Researcher: The surface this nanobody covers is a mostly helical patch on a YdcH family protein from Nitrospirota.

The target sequence, possibly one domain of the protein, is: MEREDRVIEMLRQKNWQFRHLEKLHGQLDQSLQEMTRRRVLTPQEEIQKKEFQKKKLAAKDEMTTMIRHFQMGEGADLKSARSNPPLSARGH

The starting nanobody is: QVQLQESGGGLVQAGGSLRLSCAASAALSDLNVMGWYRQAPGKERAAAAAADSDGDSYAADSVKGRFTISRDNAKNTVYLQMNSLKPEDTAVYYCAAMSLESISGSYWGQGTQVTVSS

Structure prediction before any mutation:
Amino acid sequence: MEREDRVIEMLRQKNWQFRHLEKLHGQLDQSLQEMTRRRVLTPQEEIQKKEFQKKKLAAKDEMTTMIRHFQMGEGADLKSARSNPPLSARGH
Amino acid sequence: QVQLQESGGGLVQAGGSLRLSCAASAALSDLNVMGWYRQAPGKERAAAAAADSDGDSYAADSVKGRFTISRDNAKNTVYLQMNSLKPEDTAVYYCAAMSLESISGSYWGQGTQVTVSS
Repeated sequence: MEREDRVIEMLRQKNWQFRHLEKLHGQLDQSLQEMTRRRVLTPQEEIQKKEFQKKKLAAKDEMTTMIRHFQMGEGADLKSARSNPPLSARGH
Repeated sequence: QVQLQESGGGLVQAGGSLRLSCAASAALSDLNVMGWYRQAPGKERAAAAAADSDGDSYAADSVKGRFTISRDNAKNTVYLQMNSLKPEDTAVYYCAAMSLESISGSYWGQGTQVTVSS
């Protein structure tokens, strides 16, 4: 088993935000595959497709960041978990 | 931006119960996942339990069957019911949330101390 696969399994166990991102990424991917099967999309559907593509990429980018940080500092680099009640999250 | 405020921590004897609250400044429907992490002395912060807007939930193996998450949408509050507490549950508990609109960021509370004496 590759080292990255072990990190992913550990993140699934330690970081529920990572598990949520995995679920979201899969749901968006499934929706985009269904849209790709369609011959013609309405303008509203084209906008939705672009939004799904953006969200899918963002979820993948965040998971990649979590994996990289976890590898560097084993168990310490859960971006969401390390973001101590982010001062900005106390926002207005 | 979403503010999260925890309450309900404290000192309790082993075998006892506590209920933590996390009040959000936004409607819970805007937060796709909320839950708790905990950080015991000398340990890294780790997931305790969470629930998402689809009704799926997560609980770490160490707390399965003892911790239950519930939501009160009218109060914009998520609860963590902690039963059969053990000294190893002693930690600072942090509420956290993630929204659909801010995937790359998350919201965090300040933390509440839970101490379980033997």

How do they meet?

Modeller: Every structure and outcome here is inferred by computation rather than measured. Numbering runs sequentially along each chain, without an antibody scheme. Binder V33, Y37, A47, A50, Y58 and A96 surround target W16. The CDR2 aspartates D52, D54 and D56 form salt bridges with target K23, and CDR3 reaches target Q17, L21 and A58. This design is the baseline until a mutant improves on it; otherwise the mutations are dropped.

Researcher: Do the binder mutations Y58W and M98L hurt or help binding?

Modeller: They hurt predicted binding badly. In CDR2, Y58 hydrogen-bonds to the backbone of target Q13 and lies against target W16 and R19, while CDR3's M98 covers target Q17 and L21. The mutant has no reliable placement. Tryptophan lacks tyrosine's hydroxyl, which may matter, but the effects of the mutations cannot be separated.

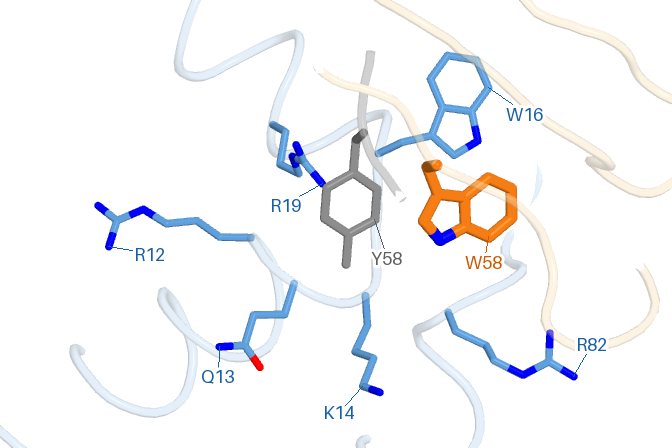
Y58W near target Q13, W16 and R19, with the old side chain gray, the new one orange and target residues blue. These views use one predicted model apiece and draw its polar contacts as dashes; a bond that most other predictions lack is treated as absent in the text.

Researcher: Do D56E and M98Q make the binder stickier?

Modeller: No, far less sticky in the prediction, with no dependable pose. Glutamate keeps the charge that pairs D56 with target K23 but extends its reach. Glutamine puts a polar amide where methionine meets the hydrophobic target L21. Either could be responsible.

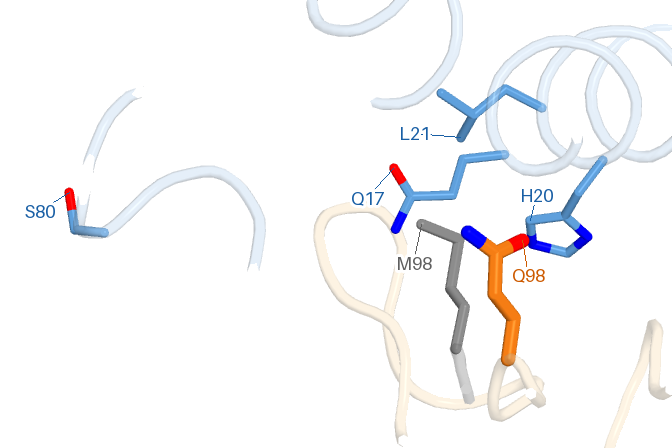
M98Q with target Q17, H20 and L21.

Researcher: Is G35F with Y58D bad news for binding?

Modeller: Yes, very bad news as modelled, and the binder's position becomes uncertain. G35 in CDR1 just grazes target W16, so a phenyl ring may not fit there. Aspartate also removes the Y58 ring that rests against target W16 and R19.

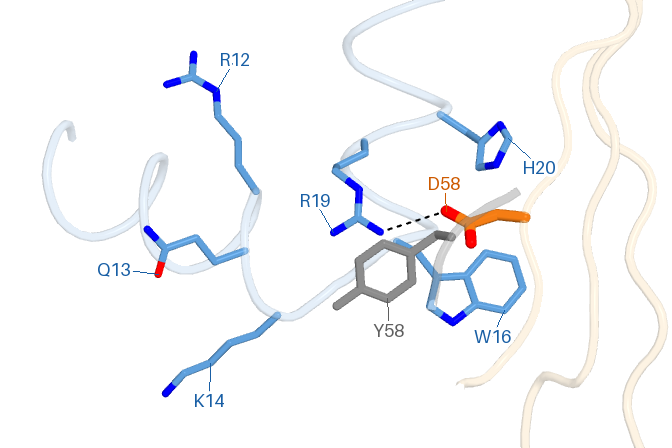
Y58D with target Q13, W16 and R19.

Researcher: How do M34T and Y58R affect recognition of the target?

Modeller: Predicted recognition suffers greatly, and no clear complex emerges. M34 in CDR1 only brushes target W16, so threonine might act through the binder's own packing. Arginine replaces the aromatic Y58 with a positive charge near target R19, which could repel it.

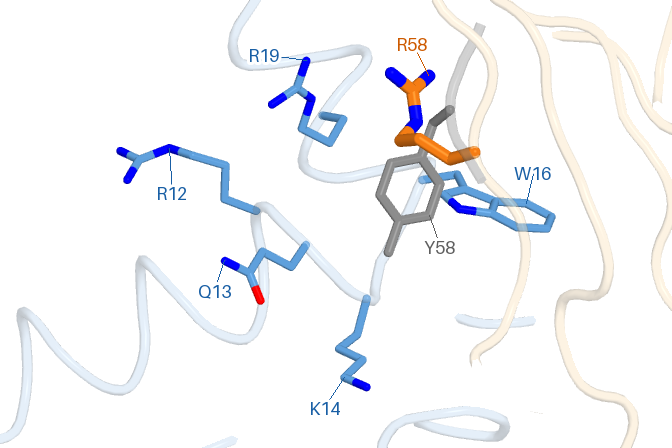
Y58R beside target Q13, W16 and R19.

Researcher: Would G35L with A50Y give a stronger or weaker binder?

Modeller: Much weaker, by prediction, with no settled pose. Binder G35 and CDR2's A50 both border target W16. Their smallness plausibly leaves room for its indole ring, room that leucine and tyrosine would fill.

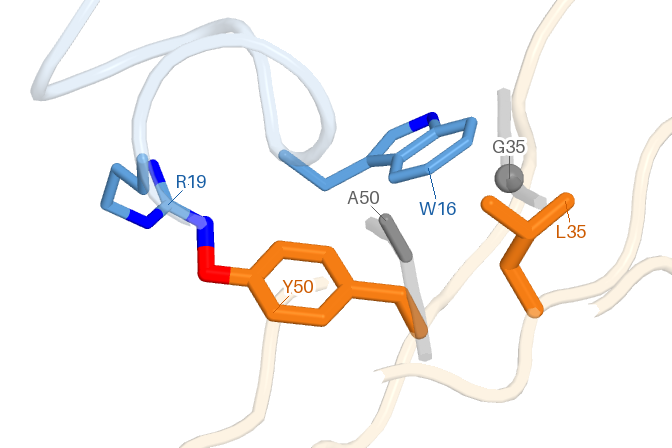
A50Y and G35L with target W16 and R19.

Researcher: Say whether L31G with L100V hurts or helps.

Modeller: It helps predicted binding greatly, and both mutations enter the baseline. In CDR1, L31 has no consistent target contact, whereas G31 makes a backbone hydrogen bond to target H20. Its neighbour, binder N32, gives up its own hydrogen bond and packing with that histidine. In CDR3, L100 only skims target L24 and K55, while V100 nestles against them. Glycine's flexibility may let the backbone turn toward the target, and the shorter valine may seat better on the helices, but neither earns the credit alone.

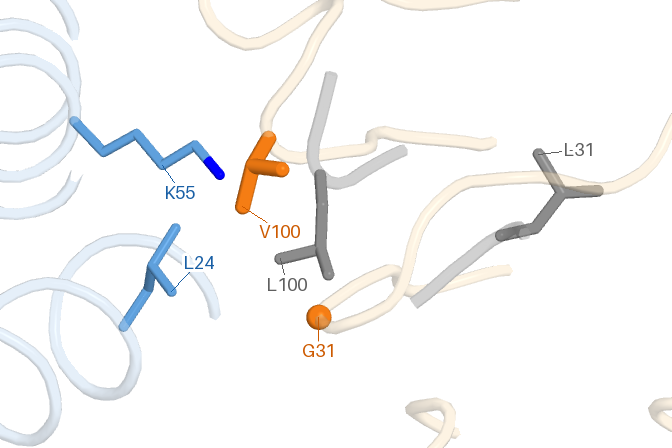
L100V and L31G, shown with target L24 and K55.

Researcher: On that baseline, do G35L and D56E make it stickier?

Modeller: No, it is expected to be far less sticky, and it cannot be placed reliably. Leucine may again crowd target W16 where glycine leaves space. That would mask whether E56 can keep the aspartate's salt bridge to target K23.

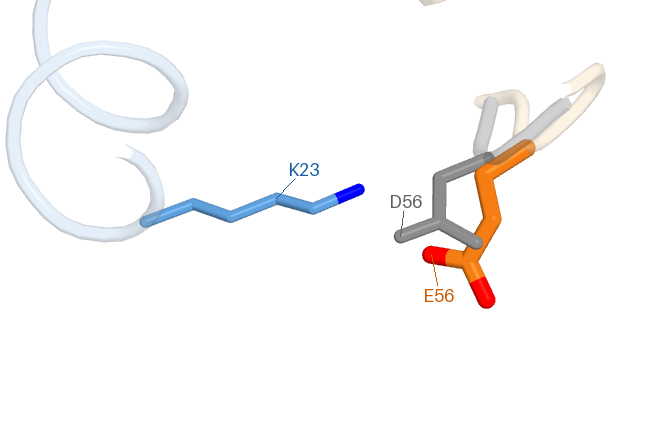
D56E laid onto the baseline's pose, beside target K23.

Researcher: Are N32Q and E101W bad news?

Modeller: Yes, the predicted loss is large. Binder N32 now only brushes target H20, and E101 in CDR3 hardly meets target K55. Both side chains grow, and a negative charge near the lysine disappears. Still, such light contacts do not explain the result, and the mutant offers no trustworthy pose.

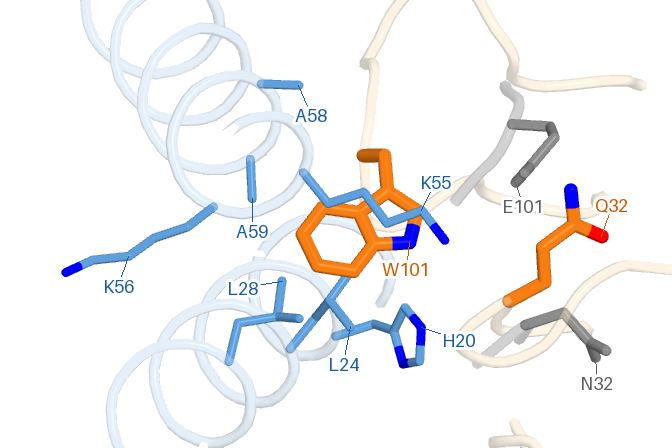
E101W and N32Q on the baseline's pose, with target H20, L24 and K55.

Researcher: What do M34F and I103V do to recognition?

Modeller: It suffers severely in the prediction, leaving the pose unresolved. In the baseline, CDR3's I103 lies among target L21, L24, A58, A59 and E62, and valine offers less hydrophobic surface to fill that space. Binder M34 scarcely reaches target W16, but a rigid ring there could disturb the nanobody's core.

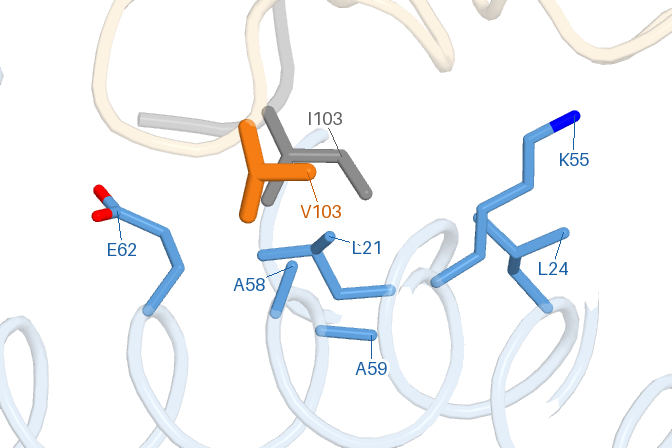
I103V on the baseline's pose, among target L21, L24, A58, A59 and E62.

Researcher: With A50Y and D52R, is the binder stronger or weaker?

Modeller: Far weaker as computed, without a convincing pose. Tyrosine adds bulk where A50 meets target W16. Arginine reverses the charge that pairs D52 with target K23. Crowding and repulsion are both plausible.

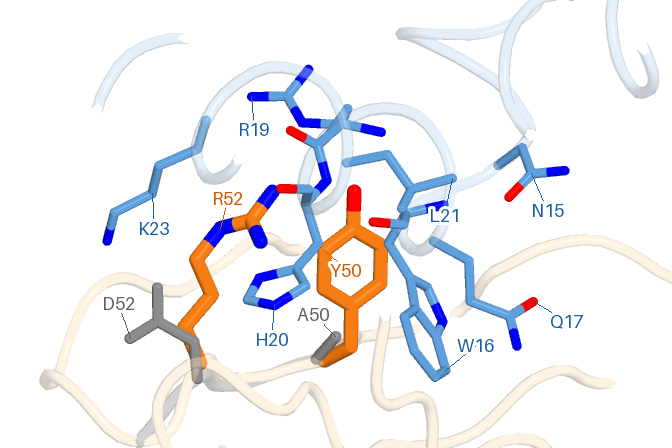
D52R and A50Y on the baseline's pose, with target W16, H20 and K23.

Researcher: Do D52L and S104D hurt or help?

Modeller: They hurt modelled binding a great deal. L52 still rests against target K23, but the aspartate's salt bridge is gone. In CDR3, S104 grazes target E62, whereas D104 keeps no consistent contact, perhaps because like charges repel. The pair suggests that charge matching matters, without showing which site matters more.

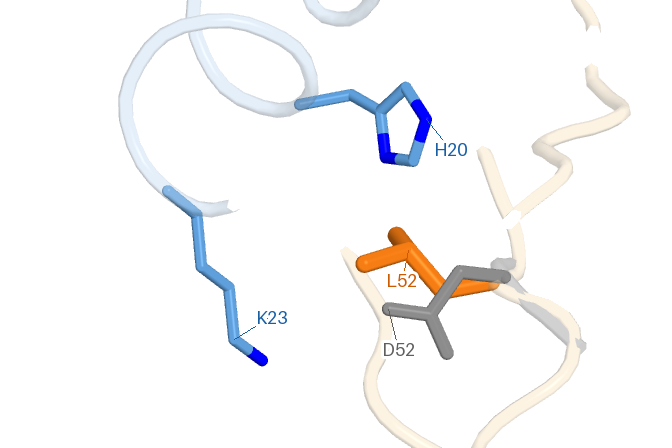
D52L with target H20 and K23, the old binder laid onto the new pose.

Researcher: Is the binder stickier with N32Y and Y58Q?

Modeller: No, it is predicted to be much less sticky, and its placement is unclear. Glutamine can form hydrogen bonds, but it lacks the flat face that Y58 presents to target W16 and R19. Tyrosine also adds a large ring where N32 only skirts target H20, so the blame may be shared.

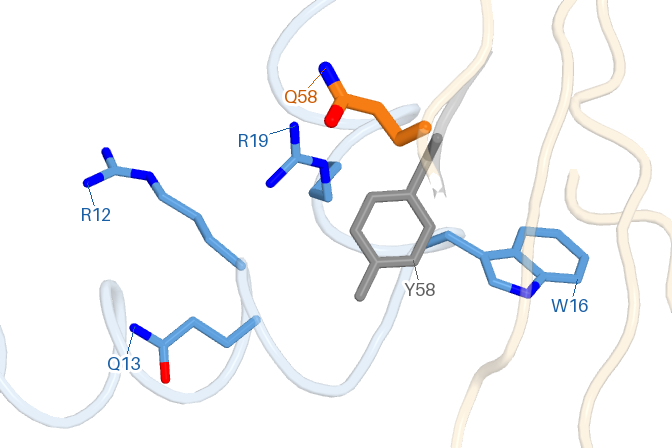
Y58Q on the baseline's pose, near target Q13, W16 and R19.

Researcher: Is A50F with A96G good or bad news?

Modeller: Very bad news for predicted binding, with no reliable complex. Both alanines, A50 in CDR2 and A96 in CDR3, touch target W16. Adding a ring at one and removing a methyl group at the other probably reshapes the pocket, and the space freed need not be where phenylalanine requires it.

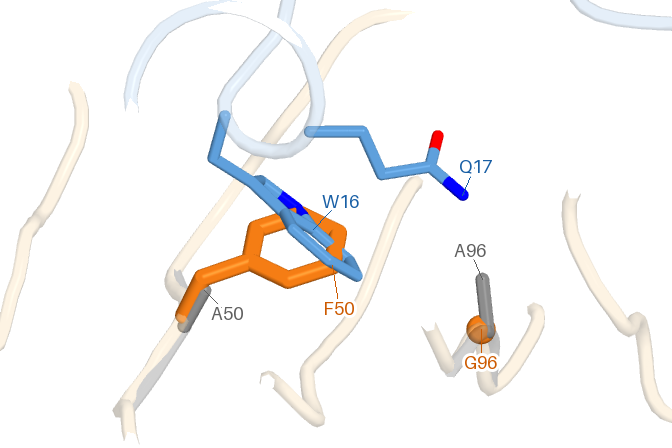
A50F and A96G on the baseline's pose, with target W16 and Q17.

Researcher: How does recognition respond to V33H and A97T?

Modeller: Computed recognition drops sharply, and no pose is secure. V33 in CDR1 supplies a compact hydrophobic surface to target W16 and H20, which the larger, more polar histidine may not reproduce. A97 in CDR3 only edges target W16 and Q17, so threonine's part is unclear.

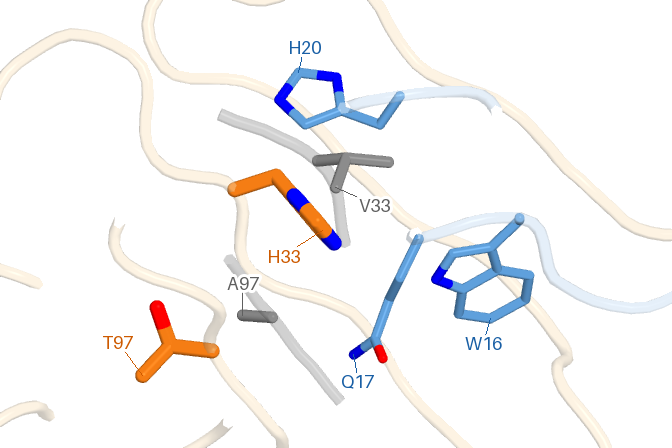
V33H and A97T with target W16, Q17 and H20.

Researcher: Would you call the G35L and I103K mutant stronger or weaker?

Modeller: Much weaker in the prediction, again with uncertain placement. Lysine brings a charge to the largely hydrophobic patch that I103 covers around target L21 and L24, although target E62 is nearby. G35L, beside target W16, has appeared only in poor mutants and might suffice to cause the loss.

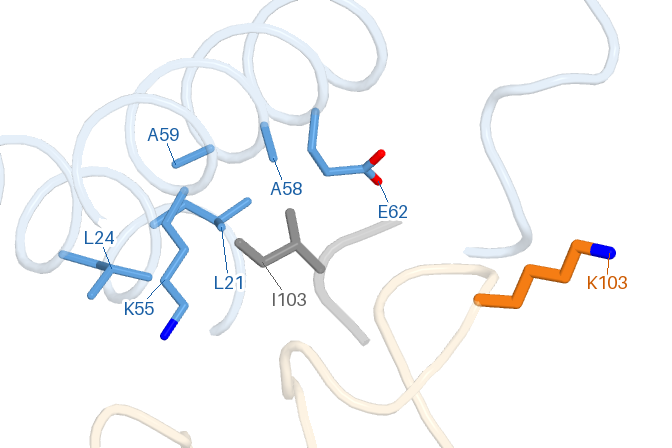
I103K on the baseline's pose, among target L21, L24, A58 and E62.

Researcher: Say whether D56G with Y58L hurts or helps.

Modeller: It hurts heavily as modelled, leaving no dependable pose. Glycine removes the carboxylate that pairs with target K23. Leucine remains hydrophobic, but its side chain can reproduce neither tyrosine's aromatic face against target W16 nor a hydrogen bond to the backbone of target Q13. Either loss could count.

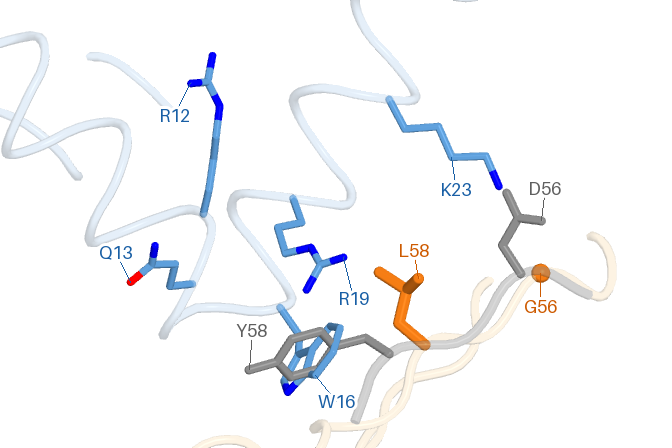
Y58L and D56G with target Q13, W16, R19 and K23.

Researcher: Do I103V and S106Q make it stickier?

Modeller: No, less sticky by prediction, though the drop is milder than the earlier ones. V103 keeps target L21 and A58 but loses isoleucine's contacts with target L24, A59 and E62. In CDR3, Q106 retains serine's hydrogen bond to target Q17 and adds packing against it. The thinner contact from valine seems the likelier cause, though it is not isolated.

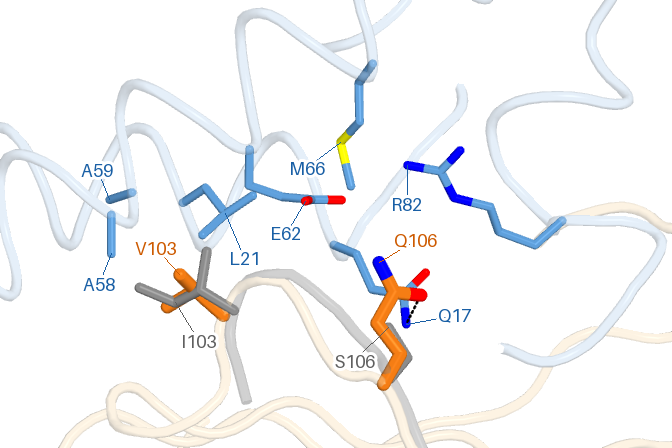
I103V and S106Q with target Q17, L21, A58 and E62, the old binder laid onto the new pose.

Researcher: Are A50Y and S104L bad news for binding?

Modeller: Yes, very bad news in the prediction, and where the binder sits is left in doubt. Tyrosine again puts a large ring where A50 fits against target W16, while leucine enlarges S104, which only just reaches target E62. Every mutant so far with a ring at binder position 50 fares poorly, so crowding there is the likelier cause, though leucine may share the blame.

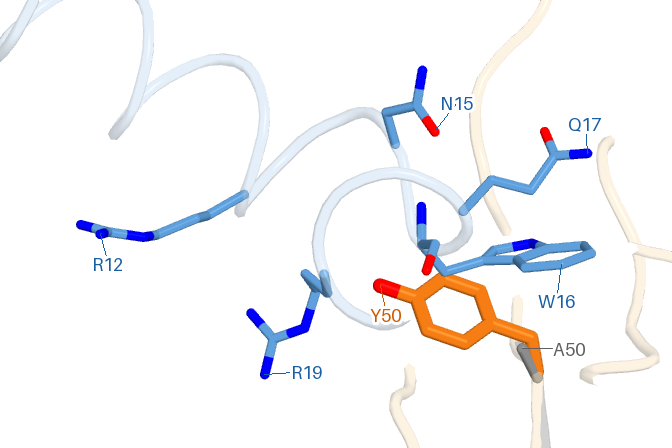
A50Y on the baseline's pose, near target N15, W16, Q17 and R19.

Researcher: What is the effect of M98L and S104V on recognition?

Modeller: Predicted recognition improves, and both mutations join the baseline. L98 covers target Q17 and L21 as methionine does. Where S104 only grazes target E62, V104 sits against it and target A58. The pose shifts: binder I103 lets go of target A58 and A59, and binder S106 loses its hydrogen bond to target Q17. Valine's added nonpolar surface may outweigh those losses, though leucine could contribute. M98L is also in the poor Y58W mutant, which points suspicion at the tryptophan, albeit on a different baseline.

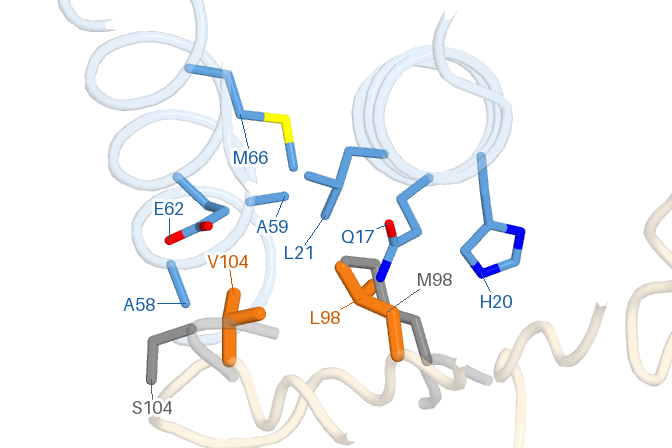
M98L and S104V with target Q17, L21, A58 and E62.

Researcher: Which design is best overall?

Modeller: The one carrying L31G, M98L, L100V and S104V. It is predicted to bind far better than the starting nanobody, with moderate confidence in the modelled interface.

Its sequence is: QVQLQESGGGLVQAGGSLRLSCAASAALSDGNVMGWYRQAPGKERAAAAAADSDGDSYAADSVKGRFTISRDNAKNTVYLQMNSLKPEDTAVYYCAALSVESIVGSYWGQGTQVTVSS

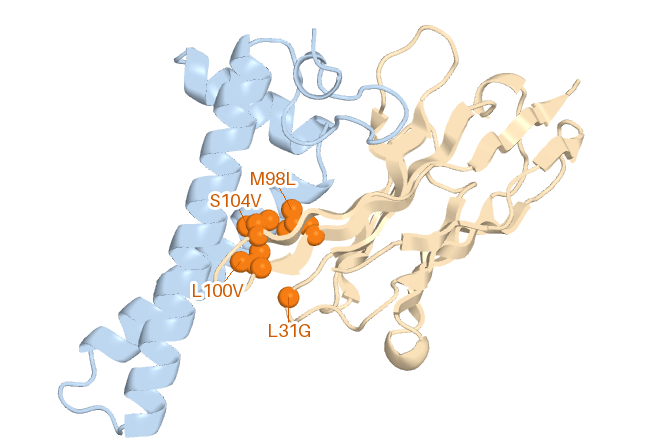
The whole final complex, with the target pale blue, the binder pale orange and the side chains that differ from the start as orange spheres.

Researcher: What does this target want from a binder?

Modeller: The predictions favor, above all, a fitted pocket for target W16. That means small binder residues at G35, A50 and A96, a compact hydrophobic V33, and tyrosine at binder position 58, offering both a ring and a hydrogen bond. The framework contributes too: W36 makes a backbone hydrogen bond to target W16, and Y37 lies against it while hydrogen-bonding to target N15 and Q17.

Around that pocket, they favor binder aspartates at 52 and 56 facing target K23, and G31 with its backbone available to target H20. In CDR3 they favor modest aliphatic side chains: L98 by target L21, V100 by target L24 and K55, and V104 by target A58 and E62, with binder I103 retained.

They disfavor bulk at binder positions 35 and 50, replacing Y58, removing the negative charges facing target K23, and shortening or charging binder I103. Because every mutant changes a pair of residues, each single-position preference remains an inference.